Side-chain changes in a nanobody directed at a DUF1249 domain-containing protein

This site on a DUF1249 domain-containing protein from a Gammaproteobacteria bacterium poses a problem of mixed chemistry. Its strands and neighbouring loops and helices interleave hydrophobic and aromatic side chains with polar and charged ones, so a binder has to cover the former without leaving the latter buried and unpaired. All structures and binding effects described here were computed, and none was measured.

Target sequence: MDLYEANYINMRLLLPALDQLQGDCVSRVNGCLDLHIRVIEKSPYTSTLNLTYVFTDGNRGQYEPDLYVRVYHDARQAEVVSGLLHGQRHVKRCSRSLEGSWKLNRFLYKWLRYCLRRGHKVHATTH

Starting nanobody sequence: EVQLVESGGGVVQPGGSLRLSCVASRIAVRDYNMAWYRQTPGNQRDWLATITSNGLTFYADSVKGRFTVSRDNAKNTVYLQMNSLRPEDTALYYCRDRGYGYWGQGTLVTVSS

Backbone model:
């Protein structure tokens, strides 16, 4: 299973109702940072989402990691199209180079596995 | 400390246009995801648009096709071009750097006939 297929599977495990999600969602697990998800765009074959932790420090909040993930439903793949890993000494951006893009997608994989292991999951919102 | 200063708000008739500016200090806007939000009284700040560090743009459905986010790296400024304004666009508009999480003080847009 390649990295992009693994990221797709993990995104679907995190967001089992992705097809019905709209707007902002938060997954909260005791003892863990809140995982914030925003549906950015949807089309018949793709969805684009923002995934981040939000650190609130009194009068401000930081987004870290701050990843934009595109999910290709027909290809069953997911990739980071833009990413910031703040809190390291250097801002890491989604690179056009294969190596840079692969590193961000490896980070997404590890991060999604961590979130899933800690019990993060976004359920469909009911009224 | 990062400082973001919004400007360009004002009173405009429905169907009109405004361009908002957000001038940043102590960060380079090209290196961060920069976003626009708006807030009406009694409500949370609503996300409107993002320009990412690698230049991709994303929009909320409510403004897609009417608003355009852009930046001028030389002036360290992010813009929000707002066209076809509607009364429901009346709000306090904020710029935000998503790296350090600073907000500007906001600029008021009023759309009324």
């Amino acid at each position: 299973m390649d990295l992009y297929e693994a990221n797709y599977i993990n995104m679907r495990l995190l967001l089992p109702a992705l097809d019905q999600l709209q707007g902002d969602c938060v997954s909260r697990v005791n003892g863990c940072l809140d995982l914030h998800i925003r549906v950015i765009e949807k089309s018949p074959y793709t969805s684009t989402l923002n995934l981040t932790y939000v650190f609130t420090d009194g009068n401000r909040g930081q987004y870290e990691p701050d990843l934009y993930v595109r999910v290709y439903h027909d290809a069953r793949q997911a990739e980071v199209v833009s990413g910031l890993l703040h809190g390291q000494r250097h801002v890491k951006r989604c690179s056009r180079s294969l190596e840079g893009s692969w590193k961000l997608n490896r980070f997404l994989y590890k991060w999604l596995r961590y979130c899933l292991r800690r019990g993060h999951k976004v359920h469909a919102t009911t009224h | 400390e990062v400082q973001l200063v919004e400007s360009g708000g004002g009173v405009v008739q429905p169907g009109g246009s405004l361009r908002l500016s957000c001038v940043a200090s102590r960060i380079a806007v090209r290196d961060y995801n920069m976003a626009w939000y708006r807030q009406t009284p009694g409500n949370q700040r609503d996300w409107l648009a993002t320009i990412t560090s690698n230049g991709l743009t994303f929009y909320a459905d409510s403004v897609k096709g009417r608003f355009t986010v852009s930046r001028d790296n030389a002036k360290n400024t992010v813009y929000l071009q707002m066209n076809s304004l509607r009364p429901e666009d009346t709000a306090l508009y904020y710029c935000r750097d998503r790296g350090y999480g600073y907000w500007g003080q906001g600029t008021l847009v009023t759309v009324s006939s």

Residues are numbered sequentially along each chain, without an antibody numbering scheme. All mutations were in the binder, and each candidate was made from and compared with the working design, initially the starting nanobody.

Asp31Asn + Tyr32Ile left predicted binding essentially unchanged. Both CDR1 residues had only grazed target Leu84. Ile32 settled against that leucine and Asn31 also brushed target Arg93, but the closer hydrophobic contact brought no net benefit, and the pair was not kept.

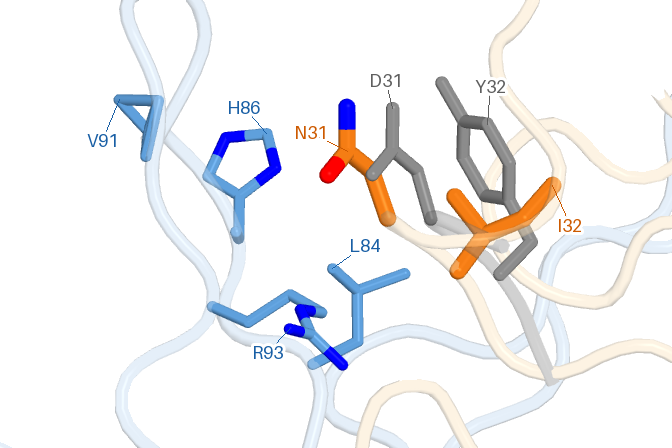
Asp31Asn + Tyr32Ile near target Leu84, His86 and Arg93, with old side chains in gray, new ones in orange and target residues in blue. In every panel, a dashed line is a polar contact in that particular model; the description keeps to bonds found in a majority of the models.

The predicted effect of Tyr32Phe + Phe58Trp was negative. The candidate could not be placed reliably on the target and was dropped. Tyr32 had been peripheral, whereas Phe58 in CDR2 had rested against target Ile40, Thr48 and Tyr68. A larger ring may fit poorly there, although neither mutation was tested alone.

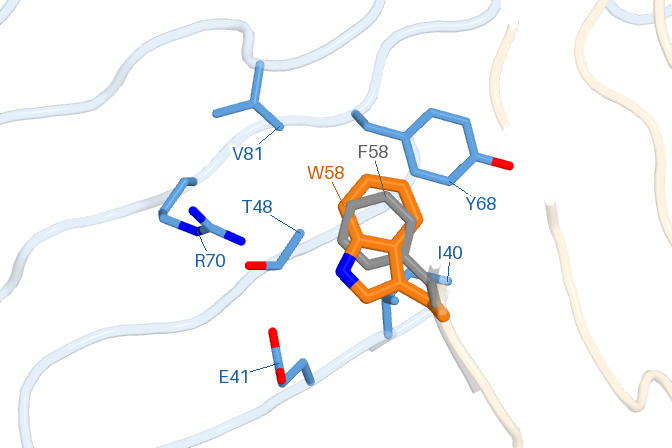
Phe58Trp with target Ile40, Thr48 and Tyr68.

Arg98Gln + Gly101Pro, both in CDR3, was predicted to weaken binding and was rejected. No dependable complex emerged. Arg98 had formed a salt bridge with target Asp66, a hydrogen bond with Asn50, and both packing and backbone hydrogen bonding with Tyr63. Glutamine cannot supply the charge, and proline may have restricted the loop near target Arg60 to Gln62.

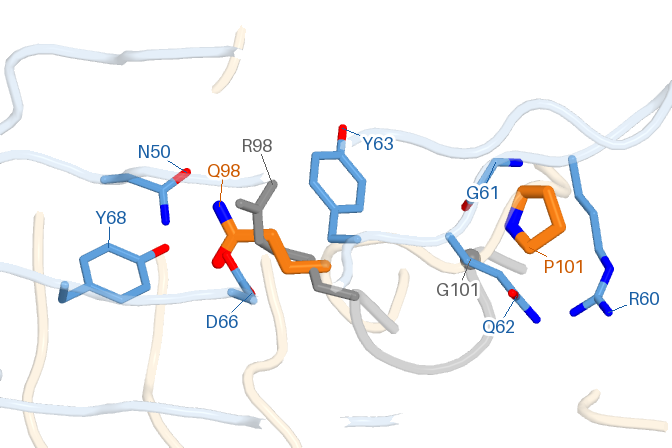
Arg98Gln + Gly101Pro overlaid on the working design's pose, with target Asn50, Gly61, Tyr63 and Asp66.

With Ser53Asn + Gly101Ser, predicted binding stayed about the same. Asn53 in CDR2 lay against target Leu84, which serine had merely skimmed, while Ser101 remained marginal. Binder Tyr100 and Tyr102 gained packing with target Arg60 and Asn59, respectively, without a net advantage, and the working design stood.

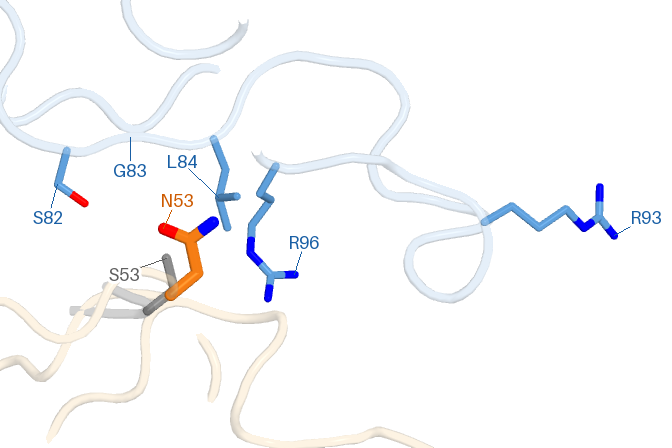
Ser53Asn with target Ser82, Leu84 and Arg93.

Arg96Met improved predicted binding and was carried forward. This CDR3 arginine had hydrogen-bonded to target Tyr63 and the Gly61 backbone, and methionine kept only the packing against Tyr63. The lost bonds may not have repaid the cost of removing water from a charged group, whereas a flexible, neutral chain can cover an aromatic ring without that penalty.

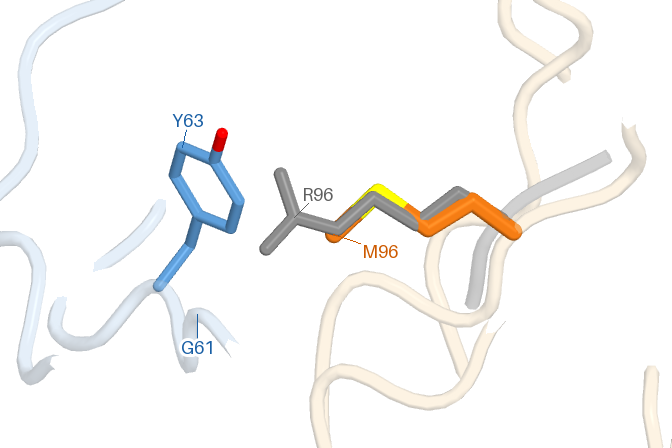
Arg96Met with target Gly61 and Tyr63.

For Arg30Ser + Arg98Glu, the predicted effect was strongly negative. The binder had no well-defined placement, and the pair was discarded. Arg30 in CDR1 had lacked a stable target contact, so the likelier cause was the charge reversal at position 98, which would set a carboxylate against target Asp66.

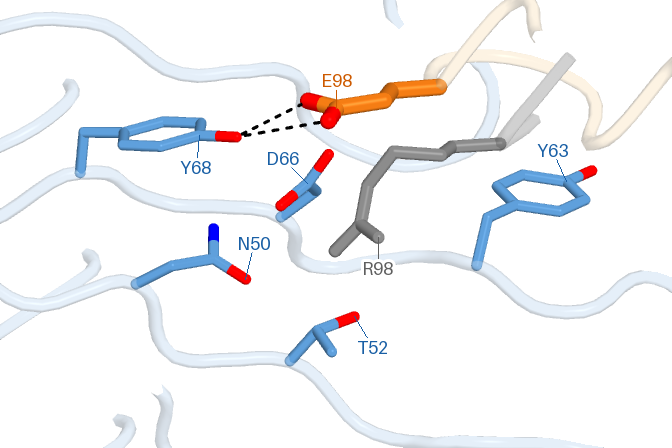
Arg98Glu with target Asn50, Tyr63 and Asp66.

Arg98Tyr + Gly101His sharply reduced predicted binding and was not retained. The binding mode was again uncertain. Tyrosine could in principle stack with target Tyr63 but could not replace the salt bridge to Asp66, and histidine added bulk where glycine had only lightly met the target.

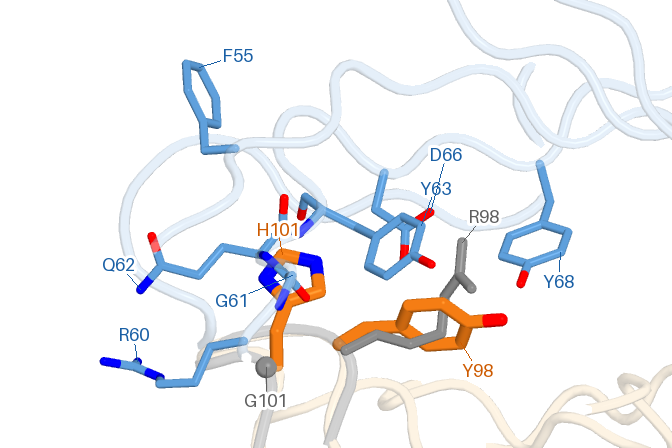
Arg98Tyr + Gly101His overlaid on the working design's pose, with target Arg60, Gly61, Tyr63 and Asp66.

Ser53Trp + Asn54Asp was predicted to strengthen binding greatly, and both mutations entered the working design. Where serine had made glancing contacts, Trp53 lay against target Leu84 and Ser95 and hydrogen-bonded to the Gly83 backbone. Asp54 kept the hydrogen bond to target Ser82, gave up that to the Val81 backbone and met target Arg96, while binder Thr52 lost a hydrogen bond to Ser82. An indole offers both a broad surface and a donor, and an acid suits basic surroundings, but their contributions were not separated.

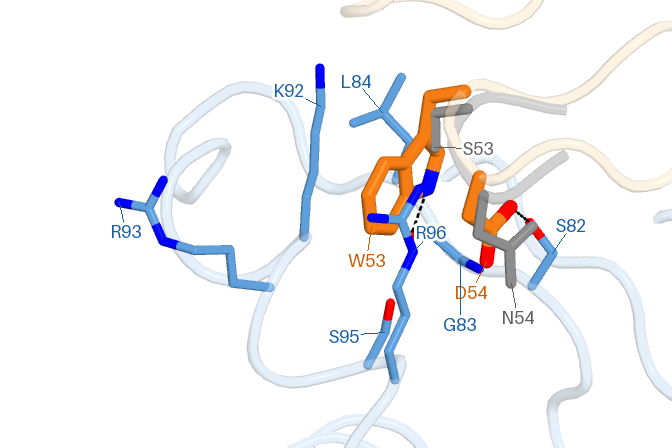
Ser53Trp + Asn54Asp with target Ser82, Gly83, Leu84, Ser95 and Arg96.

Predicted binding fell steeply with Thr52Gly + Phe58Leu, which yielded no trustworthy complex and was set aside. Thr52 in CDR2 had contacted target Tyr68 and Ser82, and Phe58 had also lain against Tyr68. Shrinking both side chains probably left this part of the target poorly covered.

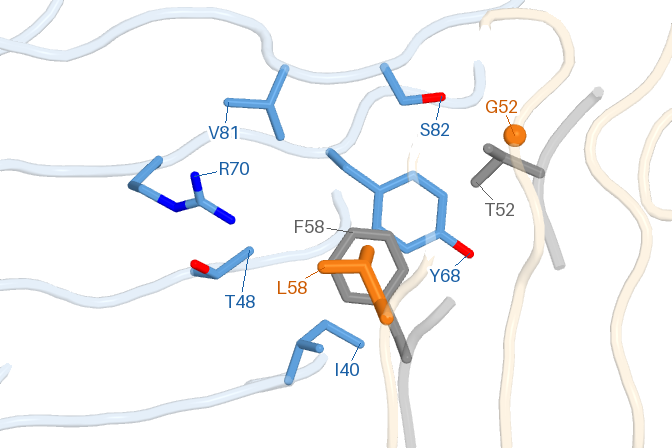
Thr52Gly + Phe58Leu with target Ile40, Thr48, Tyr68 and Ser82.

Thr52Ile + Leu56Ile had a large negative predicted effect and was not adopted. Ile52 preserved the packing with target Tyr68 and Ser82 but lacked a hydroxyl, and Ile56 in CDR2 drew away from target Val81, against which leucine had rested. Binder Asp31 also lost a salt bridge to target Lys92. New contacts elsewhere, including binder Trp53 with target Val91, apparently did not compensate.

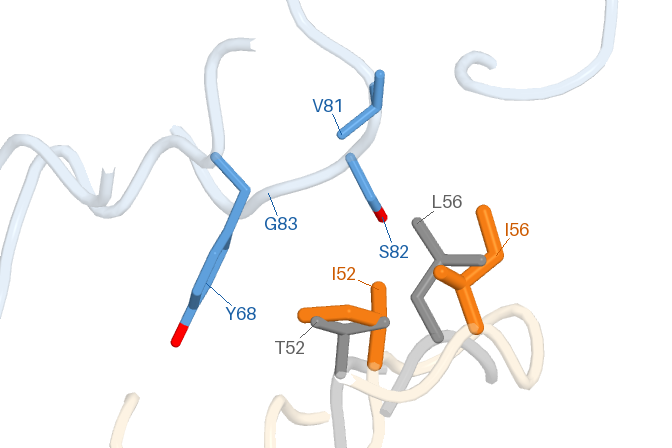
Thr52Ile + Leu56Ile with target Tyr68, Val81 and Ser82.

The predicted effect of Tyr32Gln + Leu56Trp was positive, and this candidate became the working design. Trp56 extended the leucine's packing from target Val81 to Ser82 and hydrogen-bonded to the Val81 backbone, while binder Thr52 regained its bond to Ser82. Gln32 only skirted target Leu84 and His86. The contacts suggested tryptophan as the main contributor, though it was not tested alone.

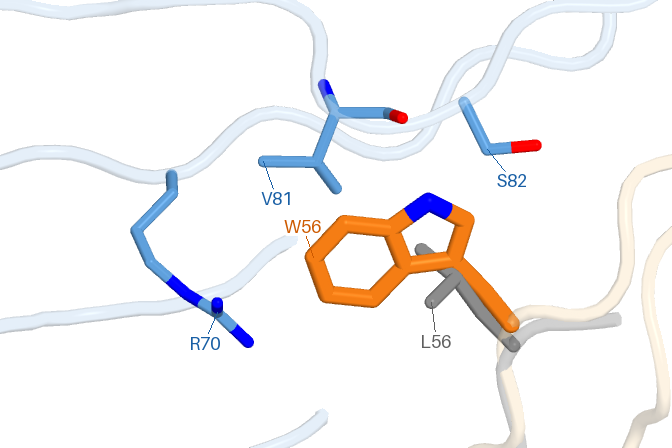
Leu56Trp with target Arg70, Val81 and Ser82.

Phe58Tyr + Met96Ile was predicted to weaken binding substantially and was discarded. Tyr58 still met target Ile40 and Tyr68 but exchanged Thr48 for Glu41, and the branched Ile96 scarcely reached target Tyr63. Binder Trp56 lost its packing with target Val81, and framework Lys64 its salt bridge to target Glu41. Modest changes of shape thus seemed to disturb several parts of the interface.

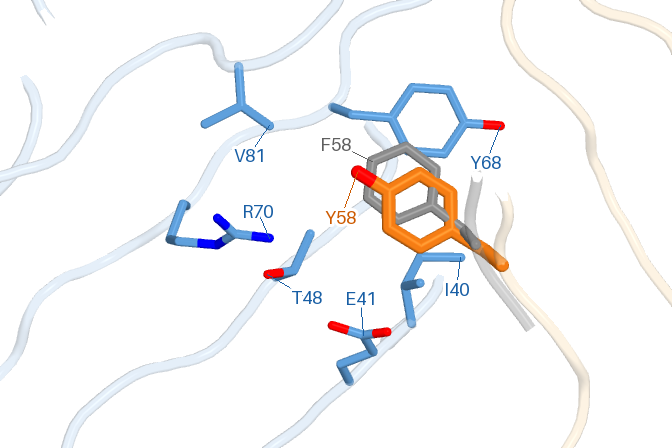
Phe58Tyr with target Ile40, Glu41, Thr48 and Tyr68.

Gly101Asp markedly reduced predicted binding, so glycine was retained. Aspartate made closer contact with target Gly61, including a hydrogen bond between backbones, but binder Tyr100 lost its backbone bond to target Arg60 and bonded to Arg89 instead. Since serine had been tolerated here in an earlier pair, the cost may have come from the larger, charged side chain rearranging CDR3.

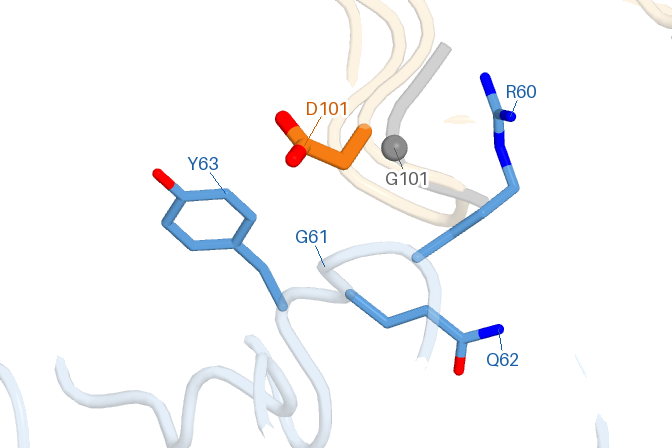
Gly101Asp with target Arg60, Gly61, Gln62 and Tyr63.

With Asp31Glu + Thr52Leu, predicted binding was much reduced, and the working design was kept. Position 31 traded its salt bridge with target Lys92 for a backbone hydrogen bond with Arg93. Leu52 still met target Tyr68 but lost the threonine's packing and hydrogen bond with Ser82. Binder Trp56 also lost its Val81 hydrogen bond and Ser82 packing, and the Lys64 bridge to target Glu41 disappeared. The larger leucine may have displaced CDR2.

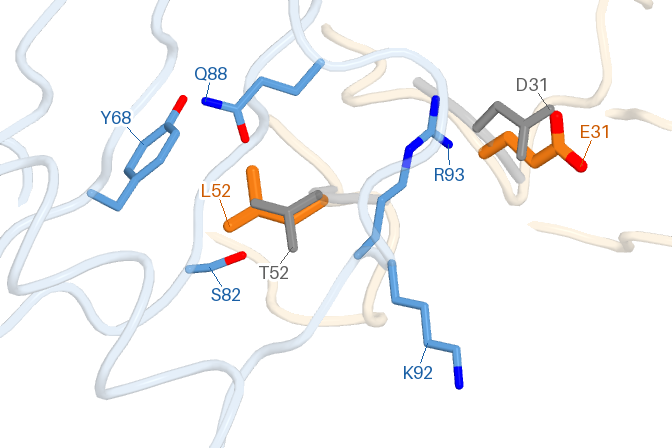
Asp31Glu + Thr52Leu with target Tyr68, Ser82, Lys92 and Arg93.

Gly99Asp + Tyr100Phe in CDR3 had a strongly negative predicted effect and was rejected. Phe100 kept the backbone bond to target Arg60 and added packing with His86. Asp99, replacing a glycine that had hardly met the target, reached Leu84 but brought its charge close to target Asp66. Repulsion was a plausible cause, and binder Lys64 again lost its salt bridge.

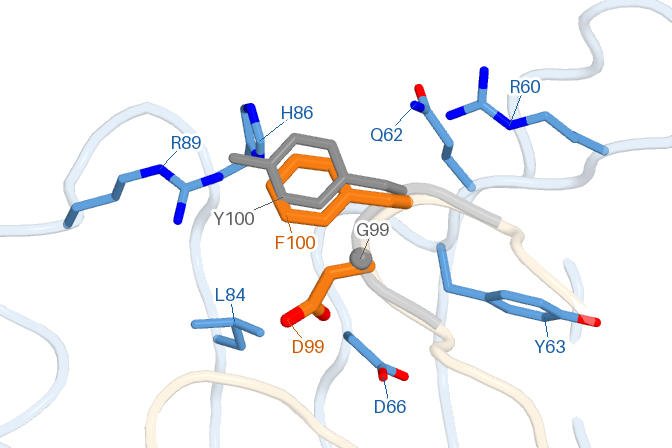
Gly99Asp + Tyr100Phe with target Arg60, Asp66, Leu84 and His86.

Asp54His was predicted to weaken binding and was not kept. Histidine preserved the hydrogen bond to target Ser82 and added packing there, while binder Thr50 and Phe58 gained contacts with target Tyr68 and Val81, respectively. These contacts did not explain the decline, though loss of negative charge near the target's basic residues might.

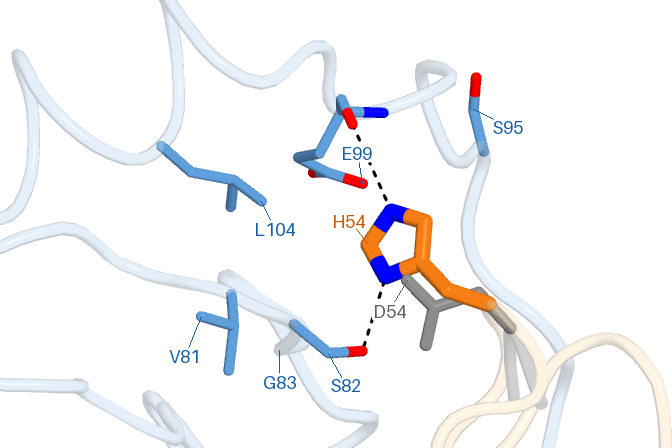
Asp54His with target Val81, Ser82, Gly83 and Ser95.

Arg98Met caused a large drop in predicted binding and was discarded. No reliable binding geometry was found. Methionine resembles the aliphatic part of arginine but cannot replace its polar bonds to target Asp66 and Asn50. This single mutation showed that the arginine mattered in its own right, despite lying near the like charge of target Arg38.

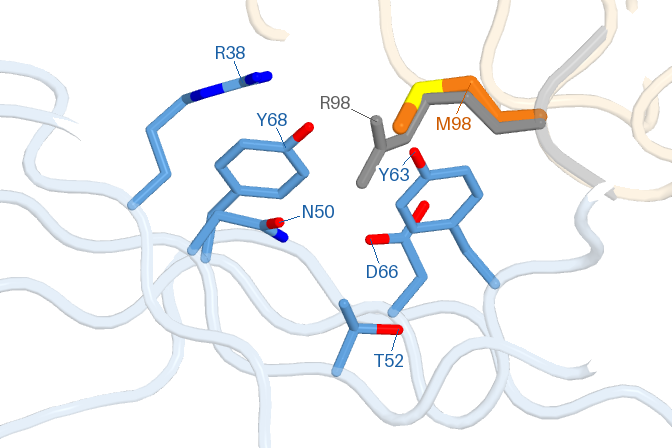
Arg98Met overlaid on the working design's pose, with target Arg38, Asn50, Tyr63 and Asp66.

The best design overall carried Tyr32Gln + Ser53Trp + Asn54Asp + Leu56Trp + Arg96Met. Its predicted binding was much improved over the start, and its interface was modelled with confidence.

Final nanobody sequence: EVQLVESGGGVVQPGGSLRLSCVASRIAVRDQNMAWYRQTPGNQRDWLATITWDGWTFYADSVKGRFTVSRDNAKNTVYLQMNSLRPEDTALYYCMDRGYGYWGQGTLVTVSS

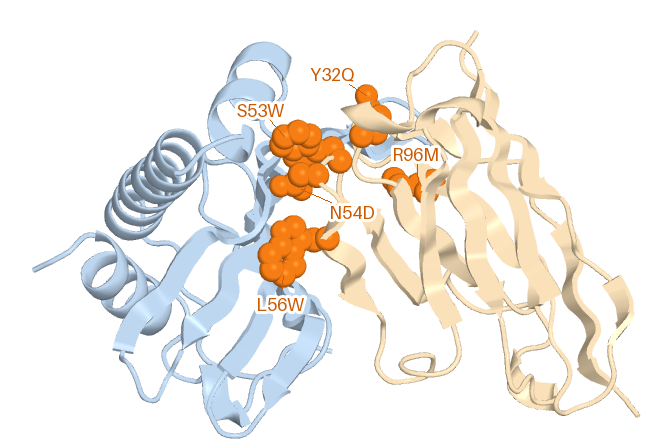
The final complex, with the target in pale blue, the binder in pale orange and side chains that differ from the start as orange spheres.

For this target, the predictions favored arginine at binder position 98, engaging target Asp66, Asn50 and Tyr63, with a neutral, unbranched methionine at 96 beside Tyr63. In CDR2 they favored tryptophans at 53 and 56, which combined packing with hydrogen bonds to the target backbone at Gly83 and Val81. They also favored the small, polar Thr52 and acidic Asp54 at target Ser82, and Phe58 across target Ile40, Thr48 and Tyr68, although most CDR2 evidence came from paired mutations. Binder Asn33, Trp47 and Tyr102, the Tyr100 backbone, and salt bridges from Asp31 and Lys64 completed the modelled interface, while position 32 appeared tolerant. The predictions disfavored replacing Arg98, placing aspartate at 99 or 101, resizing the side chains at 52 and 58, and introducing isoleucine at 56 or 96. Additional contacts alone were a poor guide to predicted binding.